Mutational analysis of an antibody Fv designed against a PTS EIIB domain protein

The target was a PTS EIIB type-1 domain-containing protein from Actinomycetes. Its site comprised helical and loop residues in the N-terminal half, together with the C-terminal tail. All structures and binding changes came from computational modelling of the interface, and none was measured.

Target sequence: MAIEQTLIDALGGHLNIVEVEPCTMRIRVQVKTQRAVDEAALRVDGVLAVVRSGDVVQIVCGANSDDIATAMIASIQSVAHDTPVEALSQRAHA

Starting Fv: VH: QVQLVQSGAEVKKPGASVKVSCKAFGYTDDIYFTHWVRQAPGQGLEWVGWIYMNNGHTKYAQKFQGRVTMTRDTSISTAYMELSRLRSDDTAVYYCARDEDPENPDAMLVWGQGTMVTVSS VL: DIQMTQSPSSVSASVGDRVTIACRASQDTNPAVNWYQQRPGKAPQLLIYATKNLQSGVPSRFSGSGSGTDFTLTINSLQPEDFATYYCQQSYDDTDTFGGGTKLEIK

A model of the two together, with the target as the first chain:
């Protein structure tokens, strides 16, 4: 499994991810709920540190951080475009 | 719309294990928490733990740590709770419940019918 | 884990009465409490979420309030169907805790 998909799954899947921001040596991720974040699953080869505060998870990947963040964003956008509007509405109300 | 249906009643001897299932029907995804809550006869509600259906992340009440394992199979929208080294004071109705509000994931909106687990010699 | 202390453990009341049920958290670490009703032989049902918000389909005679460590459920003008057991619940550090319950009985 590609590292970007591993990180997305550990963060609780694309519907738990509000925003992914490349920050040079780290990846800043805003999540809906920290409860869904599996920190042990985030600690894969290439992840130097994980810092959690409020609704933000920061994943320190060093020099690879921007490339990984870009891949995460692309993966999330691909799934979001395929998600039916009705399914998103039902998720929010169900 | 969403309905939780649990496996049937179980009778077990002390020292055995039990595995209870909880299947979701209706429209559902895996972006929710399934909680397990038990109630001994004549007693109050006791939270056992939860599993996040998407990634399988779990949290257990301290009392059950080391004896409970929660798993799920997203292909059939089913959560499982296994409790090992059973003793008579584990006799209870075991409920599954799920949140239905992404803004309030700790609010247990939908409940299963409950599964009676009886532990007797 | 947070401890939730519910009081009273039981209350006797008549149809039409106003009843208040209290729930106290052992620590001031979570601003929100959920409330559940459980009728005999039935699964619990969510009444109030996030301290004061009525779940869809719950009659307006139910209300919730509180902050810090002290929370209340109030039932105005009791109806025959309100005689049940009520539980508060709170989350902290990703764990959940229920209060001991309050049994509301007909007088």
């Amino acid at each position: 499994m590609a590292i970007e998909q591993t990180l997305i799954d550990a963060l609780g899947g694309h519907l738990n991810i509000v925003e992914v921001e490349p920050c040079t040596m780290r990846i800043r991720v805003q999540v809906k709920t920290q409860r869904a974040v599996d920190e042990a699953a985030l600690r894969v080869d290439g992840v130097l540190a994980v810092v959690r505060s409020g609704d933000v998870v920061q994943i320190v990947c060093g020099a690879n951080s921007d490339d990984i963040a870009t891949a995460m964003i692309a993966s999330i956008q691909s799934v979001a475009h395929d998600t039916p509007v009705e399914a998103l509405s039902q998720r929010a109300h169900a | 719309q969403v309905q939780l249906v649990q496996s049937g009643a179980e009778v077990k001897k002390p020292g055995a294990s039990v595995k209870v299932s909880c299947k979701a029907f209706g429209y559902t995804d895996d972006i929710y928490f399934t909680h397990w809550v038990r109630q001994a006869p004549g007693q109050g509600l006791e939270w056992v733990g939860w599993i996040y259906m998407n990634n399988g992340h779990t949290k257990y009440a301290q009392k059950f740590q080391g004896r409970v394992t929660m798993t799920r199979d997203t292909s059939i929208s089913t959560a499982y709770m296994e409790l090992s080294r059973l003793r008579s004071d584990d006799t209870a109705v075991y409920y599954c419940a799920r949140d239905e509000d992404p803004e309030n994931p700790d609010a247990m909106l939908v409940w299963g019918q409950g599964t009676m687990v009886t532990v007797s010699s | 884990d947070i401890q939730m202390t519910q009081s009273p453990s039981s209350v006797s009341a008549s149809v039409g009465d106003r009843v208040t049920i209290a729930c106290r958290a052992s620590q001031d670490t979570n601003p929100a409490v959920n409330w559940y009703q459980q009728r005999p032989g039935k699964a619990p049902q969510l009444l109030i979420y996030a301290t004061k918000n009525l779940q869809s389909g719950v009659p307006s005679r139910f209300s919730g309030s509180g902050s810090g460590t002290d929370f209340t459920l109030t039932i105005n003008s009791l109806q025959p169907e309100d005689f049940a057991t009520y539980y508060c619940q709170q989350s902290y550090d990703d764990t959940d805790t229920f209060g001991g319950g309050t049994k509301l009985e007909i007088k």

Residues were numbered sequentially along each chain, not by an antibody scheme. Initially, target Arg35 lay against heavy Phe33 and Trp50 and formed salt bridges with light Asp94 and Asp96. Heavy CDR2 bonded to the target backbone, and heavy CDR1 reached target Arg91.

The first design combined heavy Y27W and N55K. Heavy Tyr27 had rested on target Ala87 and Gln90, and heavy Asn55 had hydrogen-bonded to the backbone of target Asp9 and Ala36. Judged against the parent sequence, the best design at that point, the pair conferred greatly diminished predicted binding. No reliable binding mode emerged. Lysine may have been too long to reproduce the asparagine's bonds, or tryptophan too bulky.

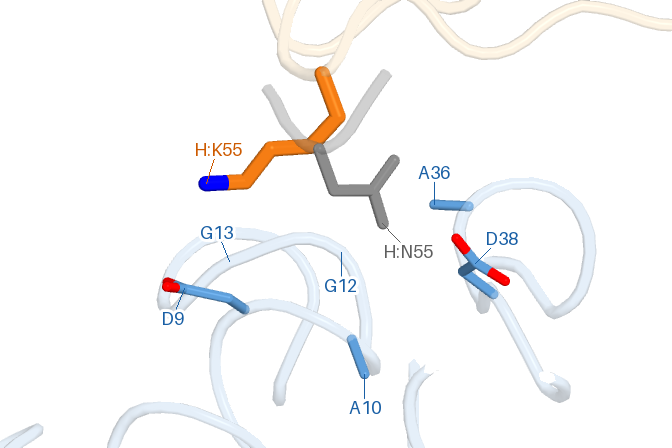
Heavy N55K near target Asp9 and Ala36, with the old side chain gray, the new one orange and target residues blue. The close-ups each come from a single predicted structure, whose polar contacts are dashed; the text follows the consensus of the predictions, so the two can differ.

Heavy F33V and H57K replaced a ring lying on target Arg35 and Ala36, and a histidine that touched target Asp38 and bonded to the Val37 backbone. Computed against the parent sequence, the outcome was strongly negative for binding. The Fv could not be placed with confidence, possibly because valine offered the arginine much less surface.

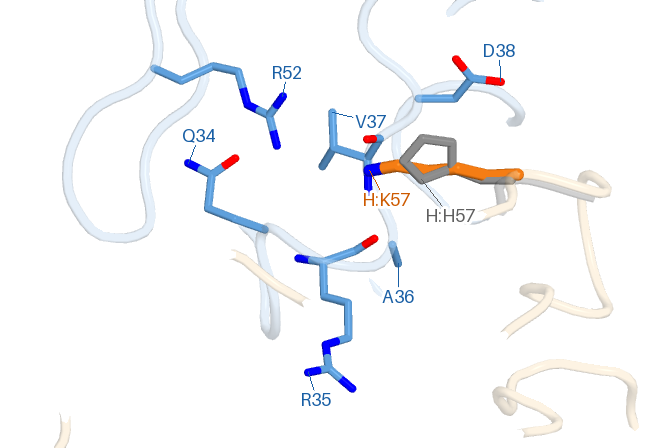
Heavy H57K, laid onto the earlier design's pose, near target Val37 and Asp38.

Heavy Y32F and Y52N altered two tyrosines. The first had grazed target Arg91, while the second had covered target Gly12 and Ala36 and bonded to the Gly12 backbone. With these mutations present, modelled binding appeared much diminished. The complex was poorly defined, and shortening heavy residue 52 plausibly cost both packing and a hydrogen bond.

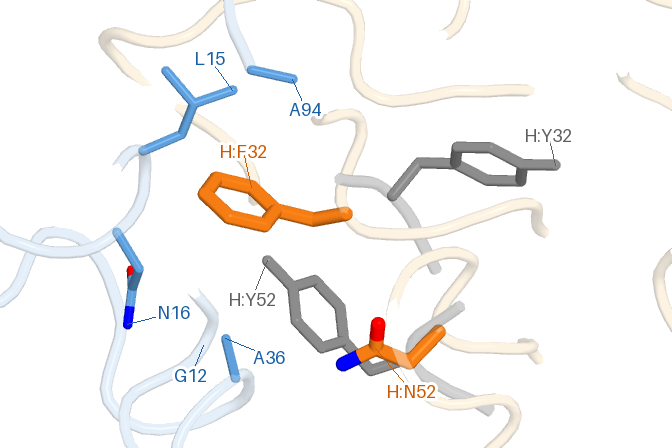
Heavy Y52N and Y32F with target Gly12, Ala36 and Ala94.

Heavy W50Q removed an indole from against target Arg35, while heavy P105Y replaced a proline that skimmed target Thr33 and Arg35. When both were introduced, predicted affinity fell sharply. No dependable pose resulted. Flexible glutamine may have been a poor substitute for a flat aromatic face, although the added tyrosine could also have disturbed heavy CDR3.

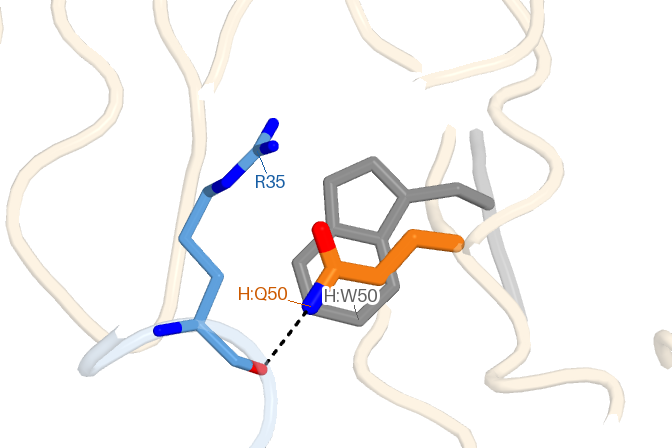
Heavy W50Q beside target Arg35.

Heavy N54Y and D106Y changed residues in marginal contact, the former with target Asp9, Gly12 and Gly13 and the latter with target Arg35. They left the Fv a much stronger predicted binder and were carried forward. Heavy Tyr54 lay across target Asp9, Gly12 and Gly13 and hydrogen-bonded to the aspartate, while heavy Tyr106 settled against target Arg35. The rings probably filled underused space, with the glycines allowing close approach, but their contributions were not separated.

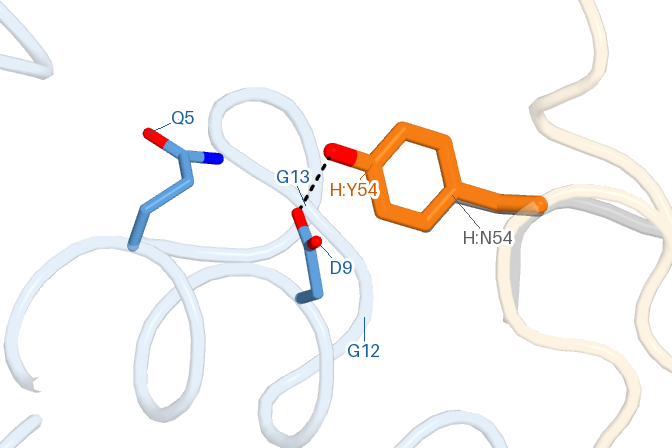
Heavy N54Y with target Asp9, Gly12 and Gly13.

The next design paired heavy F33V and W50Q, replacing two rings that contacted target Arg35. Relative to the new parent sequence, they conferred far weaker predicted binding. The model found no convincing arrangement, suggesting that heavy Tyr106 could not stand in for the original aromatic pair.

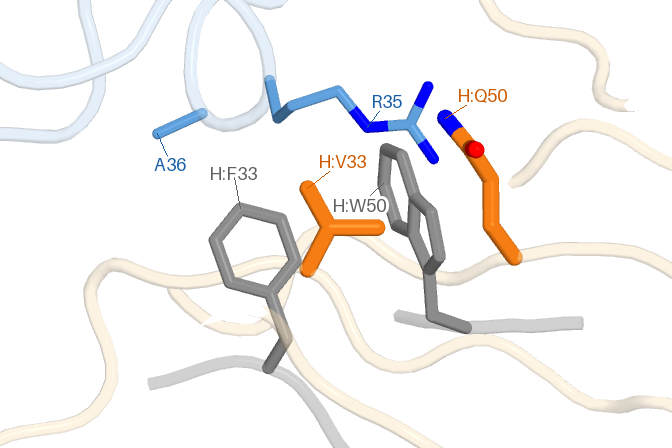
Heavy F33V and W50Q with target Arg35 and Ala36.

Heavy N55T replaced the asparagine bonded to the target backbone, and light T95A a threonine at the fringe of target Arg35. The computed outcome against the parent sequence was strongly negative. Heavy Thr55 only brushed target Asp9, and light Ala95 made no lasting contact. Heavy His57 also lost its bond to target Val37, and heavy Tyr27 its contact with target Gln90. Threonine probably lacked the amide's reach, loosening the neighbouring bond as well.

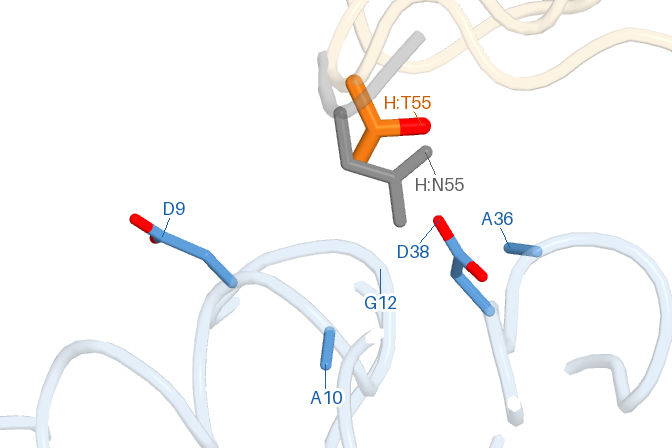
Heavy N55T near target Asp9 and Ala36.

Heavy R98Y and N104G changed two CDR3 residues that had no steady target contact. In their presence, predicted binding appeared enhanced, and both joined the parent sequence. Heavy Tyr98 met target Ala92, while heavy Gly104 remained unengaged. Heavy Pro102 gained contact with target Asn16, and heavy Asp101 touched target Thr33 and formed a salt bridge with target Arg35, as light Asp96 lost its own. Either mutation may have helped the loop settle against the target.

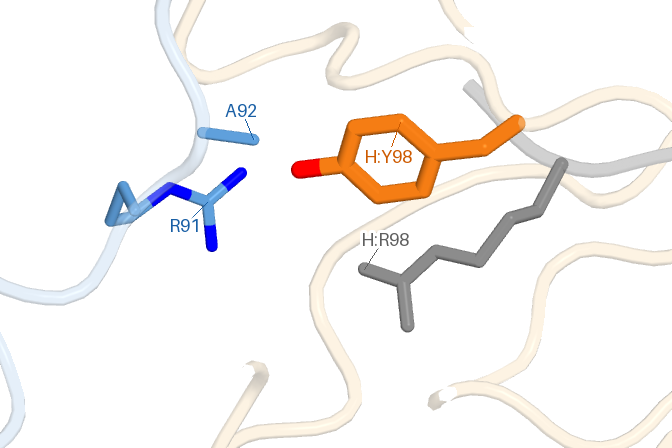
Heavy R98Y beside target Arg91 and Ala92.

Heavy I31A was then combined with heavy N55T, again removing the backbone-binding amide. Heavy Ile31 had touched target Leu15 and made a backbone hydrogen bond to target Arg91. When the pair was put into the Fv, predicted affinity dropped steeply. The pose shifted, with heavy Ala31 keeping only the Leu15 contact and heavy Thr55 resting on target Gly12. Heavy Tyr52 and Tyr54 lost their hydrogen bonds, and new contacts elsewhere apparently did not compensate.

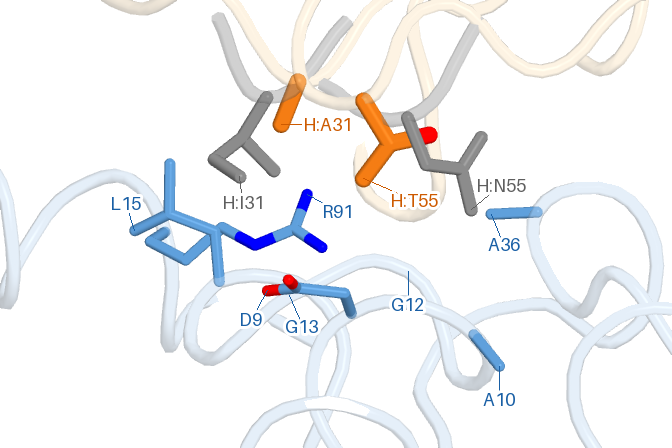
Heavy N55T and I31A with target Asp9, Gly12, Leu15 and Arg91.

Heavy H57K and D101P replaced the histidine beside target Val37 and Asp38 and the aspartate paired with target Arg35. They left the Fv a much weaker binder in the model. Heavy Lys57 bonded to the backbone of target Arg35 and Val37 but approached the positive charge of target Arg52. Heavy Pro101 made no stable contact, and heavy Tyr106 moved from target Arg35 to Thr33. Repulsion and a disturbed CDR3 may have outweighed the gains, which included the restored light Asp96 salt bridge.

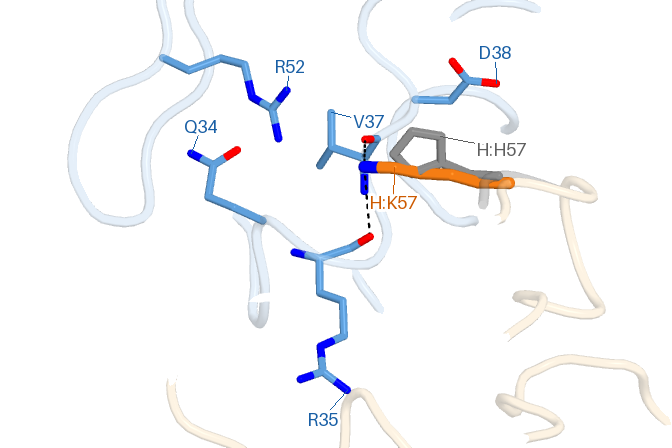
Heavy H57K with target Arg35, Val37, Asp38 and Arg52.

Heavy Y52L replaced the ring over target Gly12 and Ala36, and light S56E a serine that scarcely reached target Ala94. Judged against the parent sequence, they conferred severely reduced predicted binding. The orientation of the Fv was uncertain. Leucine, like asparagine earlier, presumably could not supply both a flat surface and a distant hydrogen-bonding group.

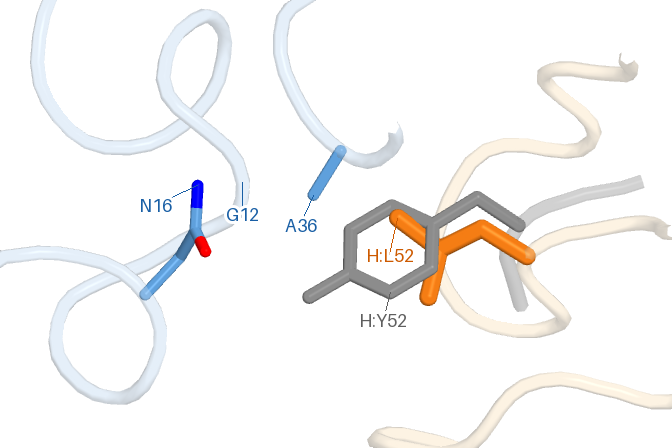
Heavy Y52L near target Gly12, Asn16 and Ala36.

Heavy F33I and H57K together changed residues contacting the target stretch from Arg35 to Asp38. The computed result was far poorer binding than for the parent sequence. No trustworthy complex was obtained. Loss of the ring and a positive charge near target Arg52 were both plausible causes.

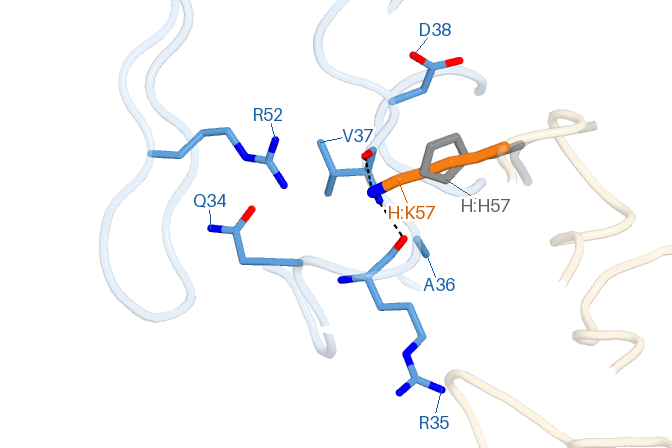
Heavy H57K near target Val37, Asp38 and Arg52.

Heavy Y54E and the reversion Y98R removed the tyrosines contacting target Asp9 and Ala92, respectively. With both present, modelled binding appeared greatly diminished. In a shifted pose, heavy Glu54 still touched target Gly12 and Gly13 but not Asp9, which probably repelled it. Heavy Arg98 was disengaged, and the contacts gained earlier by heavy Asp101 and Pro102 disappeared although heavy Gly104 remained. This hinted that heavy Tyr98 had supported the loop.

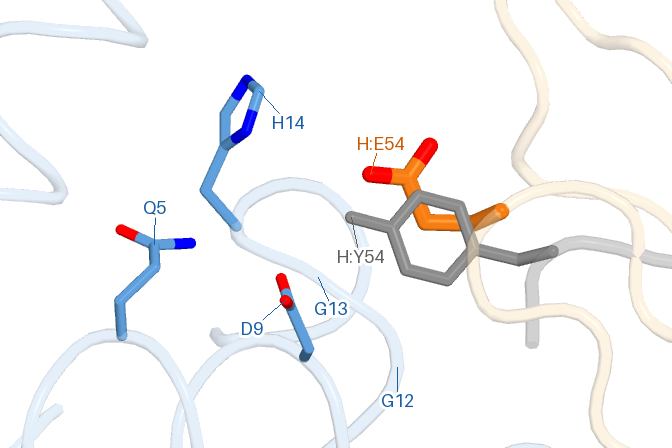
Heavy Y54E with target Asp9, Gly12 and Gly13.

Heavy D29S removed a salt-bridge partner of target Arg91, and heavy Y54R replaced the ring spanning target Asp9, Gly12 and Gly13. When they were introduced, predicted affinity fell markedly. No pose could be assigned reliably. Any attraction between the new arginine and target Asp9 seemingly failed to offset the lost ring and acidic group.

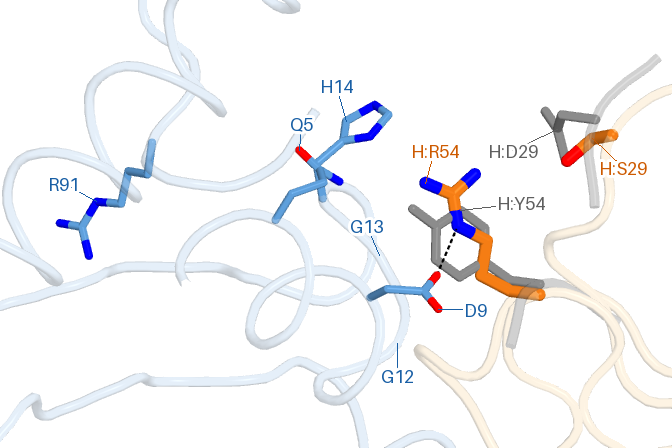
Heavy Y54R and D29S with target Asp9, Gly12, Gly13 and Arg91.

Heavy F33I and P102L replaced the ring on target Arg35 and Ala36 and a proline against target Asn16 and Lys32. They left the Fv a far weaker predicted binder. Heavy Ile33 retained target Arg35 but lost Ala36, and heavy Leu102 touched target Leu15 and Lys32. Despite new contacts elsewhere, heavy Asp101 lost its hold on target Thr33 and Arg35, suggesting a poorer fit around the arginine.

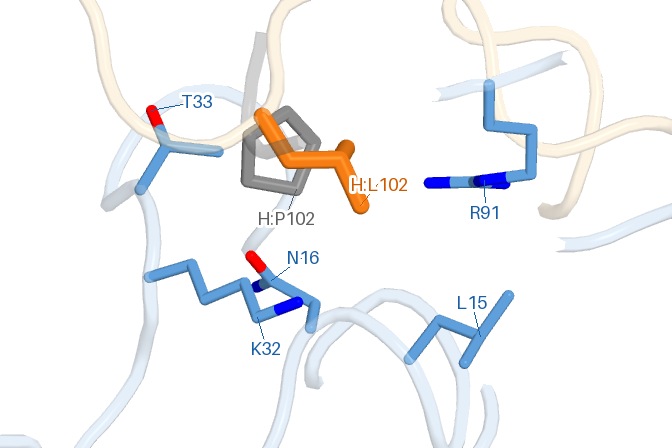
Heavy P102L among target Leu15, Asn16 and Lys32.

Heavy Y54Q and P102S put polar side chains in place of the tyrosine on target Asp9 and the proline on target Asn16 and Lys32. Compared with the parent sequence, they conferred greatly diminished predicted binding. The binding mode was unresolved, so contacts offered no explanation, although lost ring packing and a more flexible CDR3 were both possible.

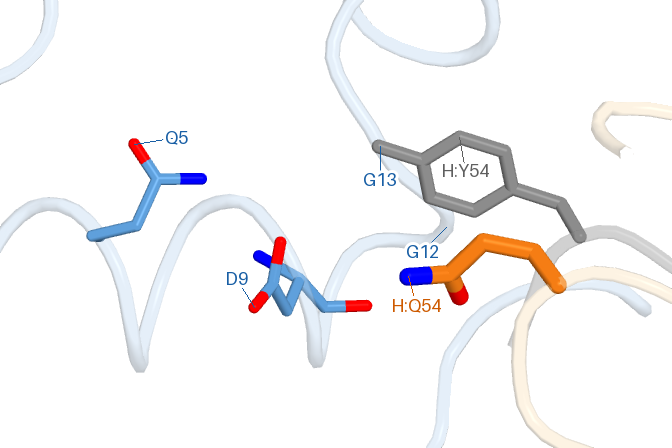
Heavy Y54Q near target Asp9, Gly12 and Gly13.

The best design carried heavy N54Y, R98Y, N104G and D106Y. It was predicted to bind far better than the starting Fv, and its interface was modelled with moderate confidence.

Final Fv: VH: QVQLVQSGAEVKKPGASVKVSCKAFGYTDDIYFTHWVRQAPGQGLEWVGWIYMYNGHTKYAQKFQGRVTMTRDTSISTAYMELSRLRSDDTAVYYCAYDEDPEGPYAMLVWGQGTMVTVSS VL: DIQMTQSPSSVSASVGDRVTIACRASQDTNPAVNWYQQRPGKAPQLLIYATKNLQSGVPSRFSGSGSGTDFTLTINSLQPEDFATYYCQQSYDDTDTFGGGTKLEIK

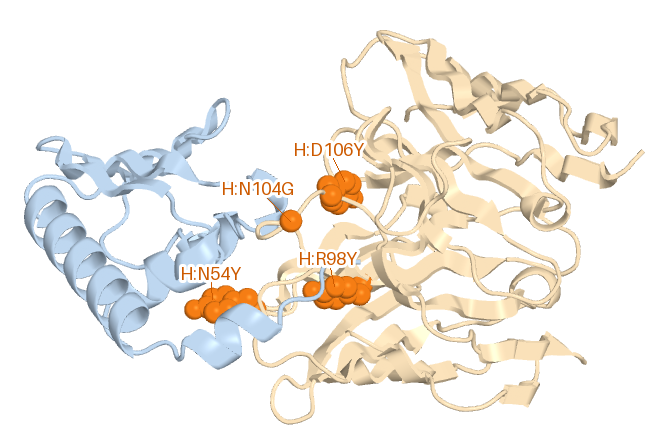
The final complex, with the target pale blue, the binder pale orange and side chains that differ from the start as orange spheres.

Because mutations came in pairs, preferences at single positions remained inferences. The predictions favored surrounding target Arg35 with aromatic side chains at heavy 33, 50 and 106 and an acid at heavy 101. They favored tyrosines at heavy 52 and 54 over the target's Gly12–Gly13 loop, with heavy Asn55 and His57 bonding to exposed backbone. Heavy Asp29, Ile31 and Tyr98 suited the target's tail, and heavy Pro102 and Gly104 accompanied the preferred CDR3 arrangement. The predictions disfavored replacing the interface rings with aliphatic or flexible polar side chains, removing the amide at heavy 55, and placing like charges near target Asp9 or Arg52.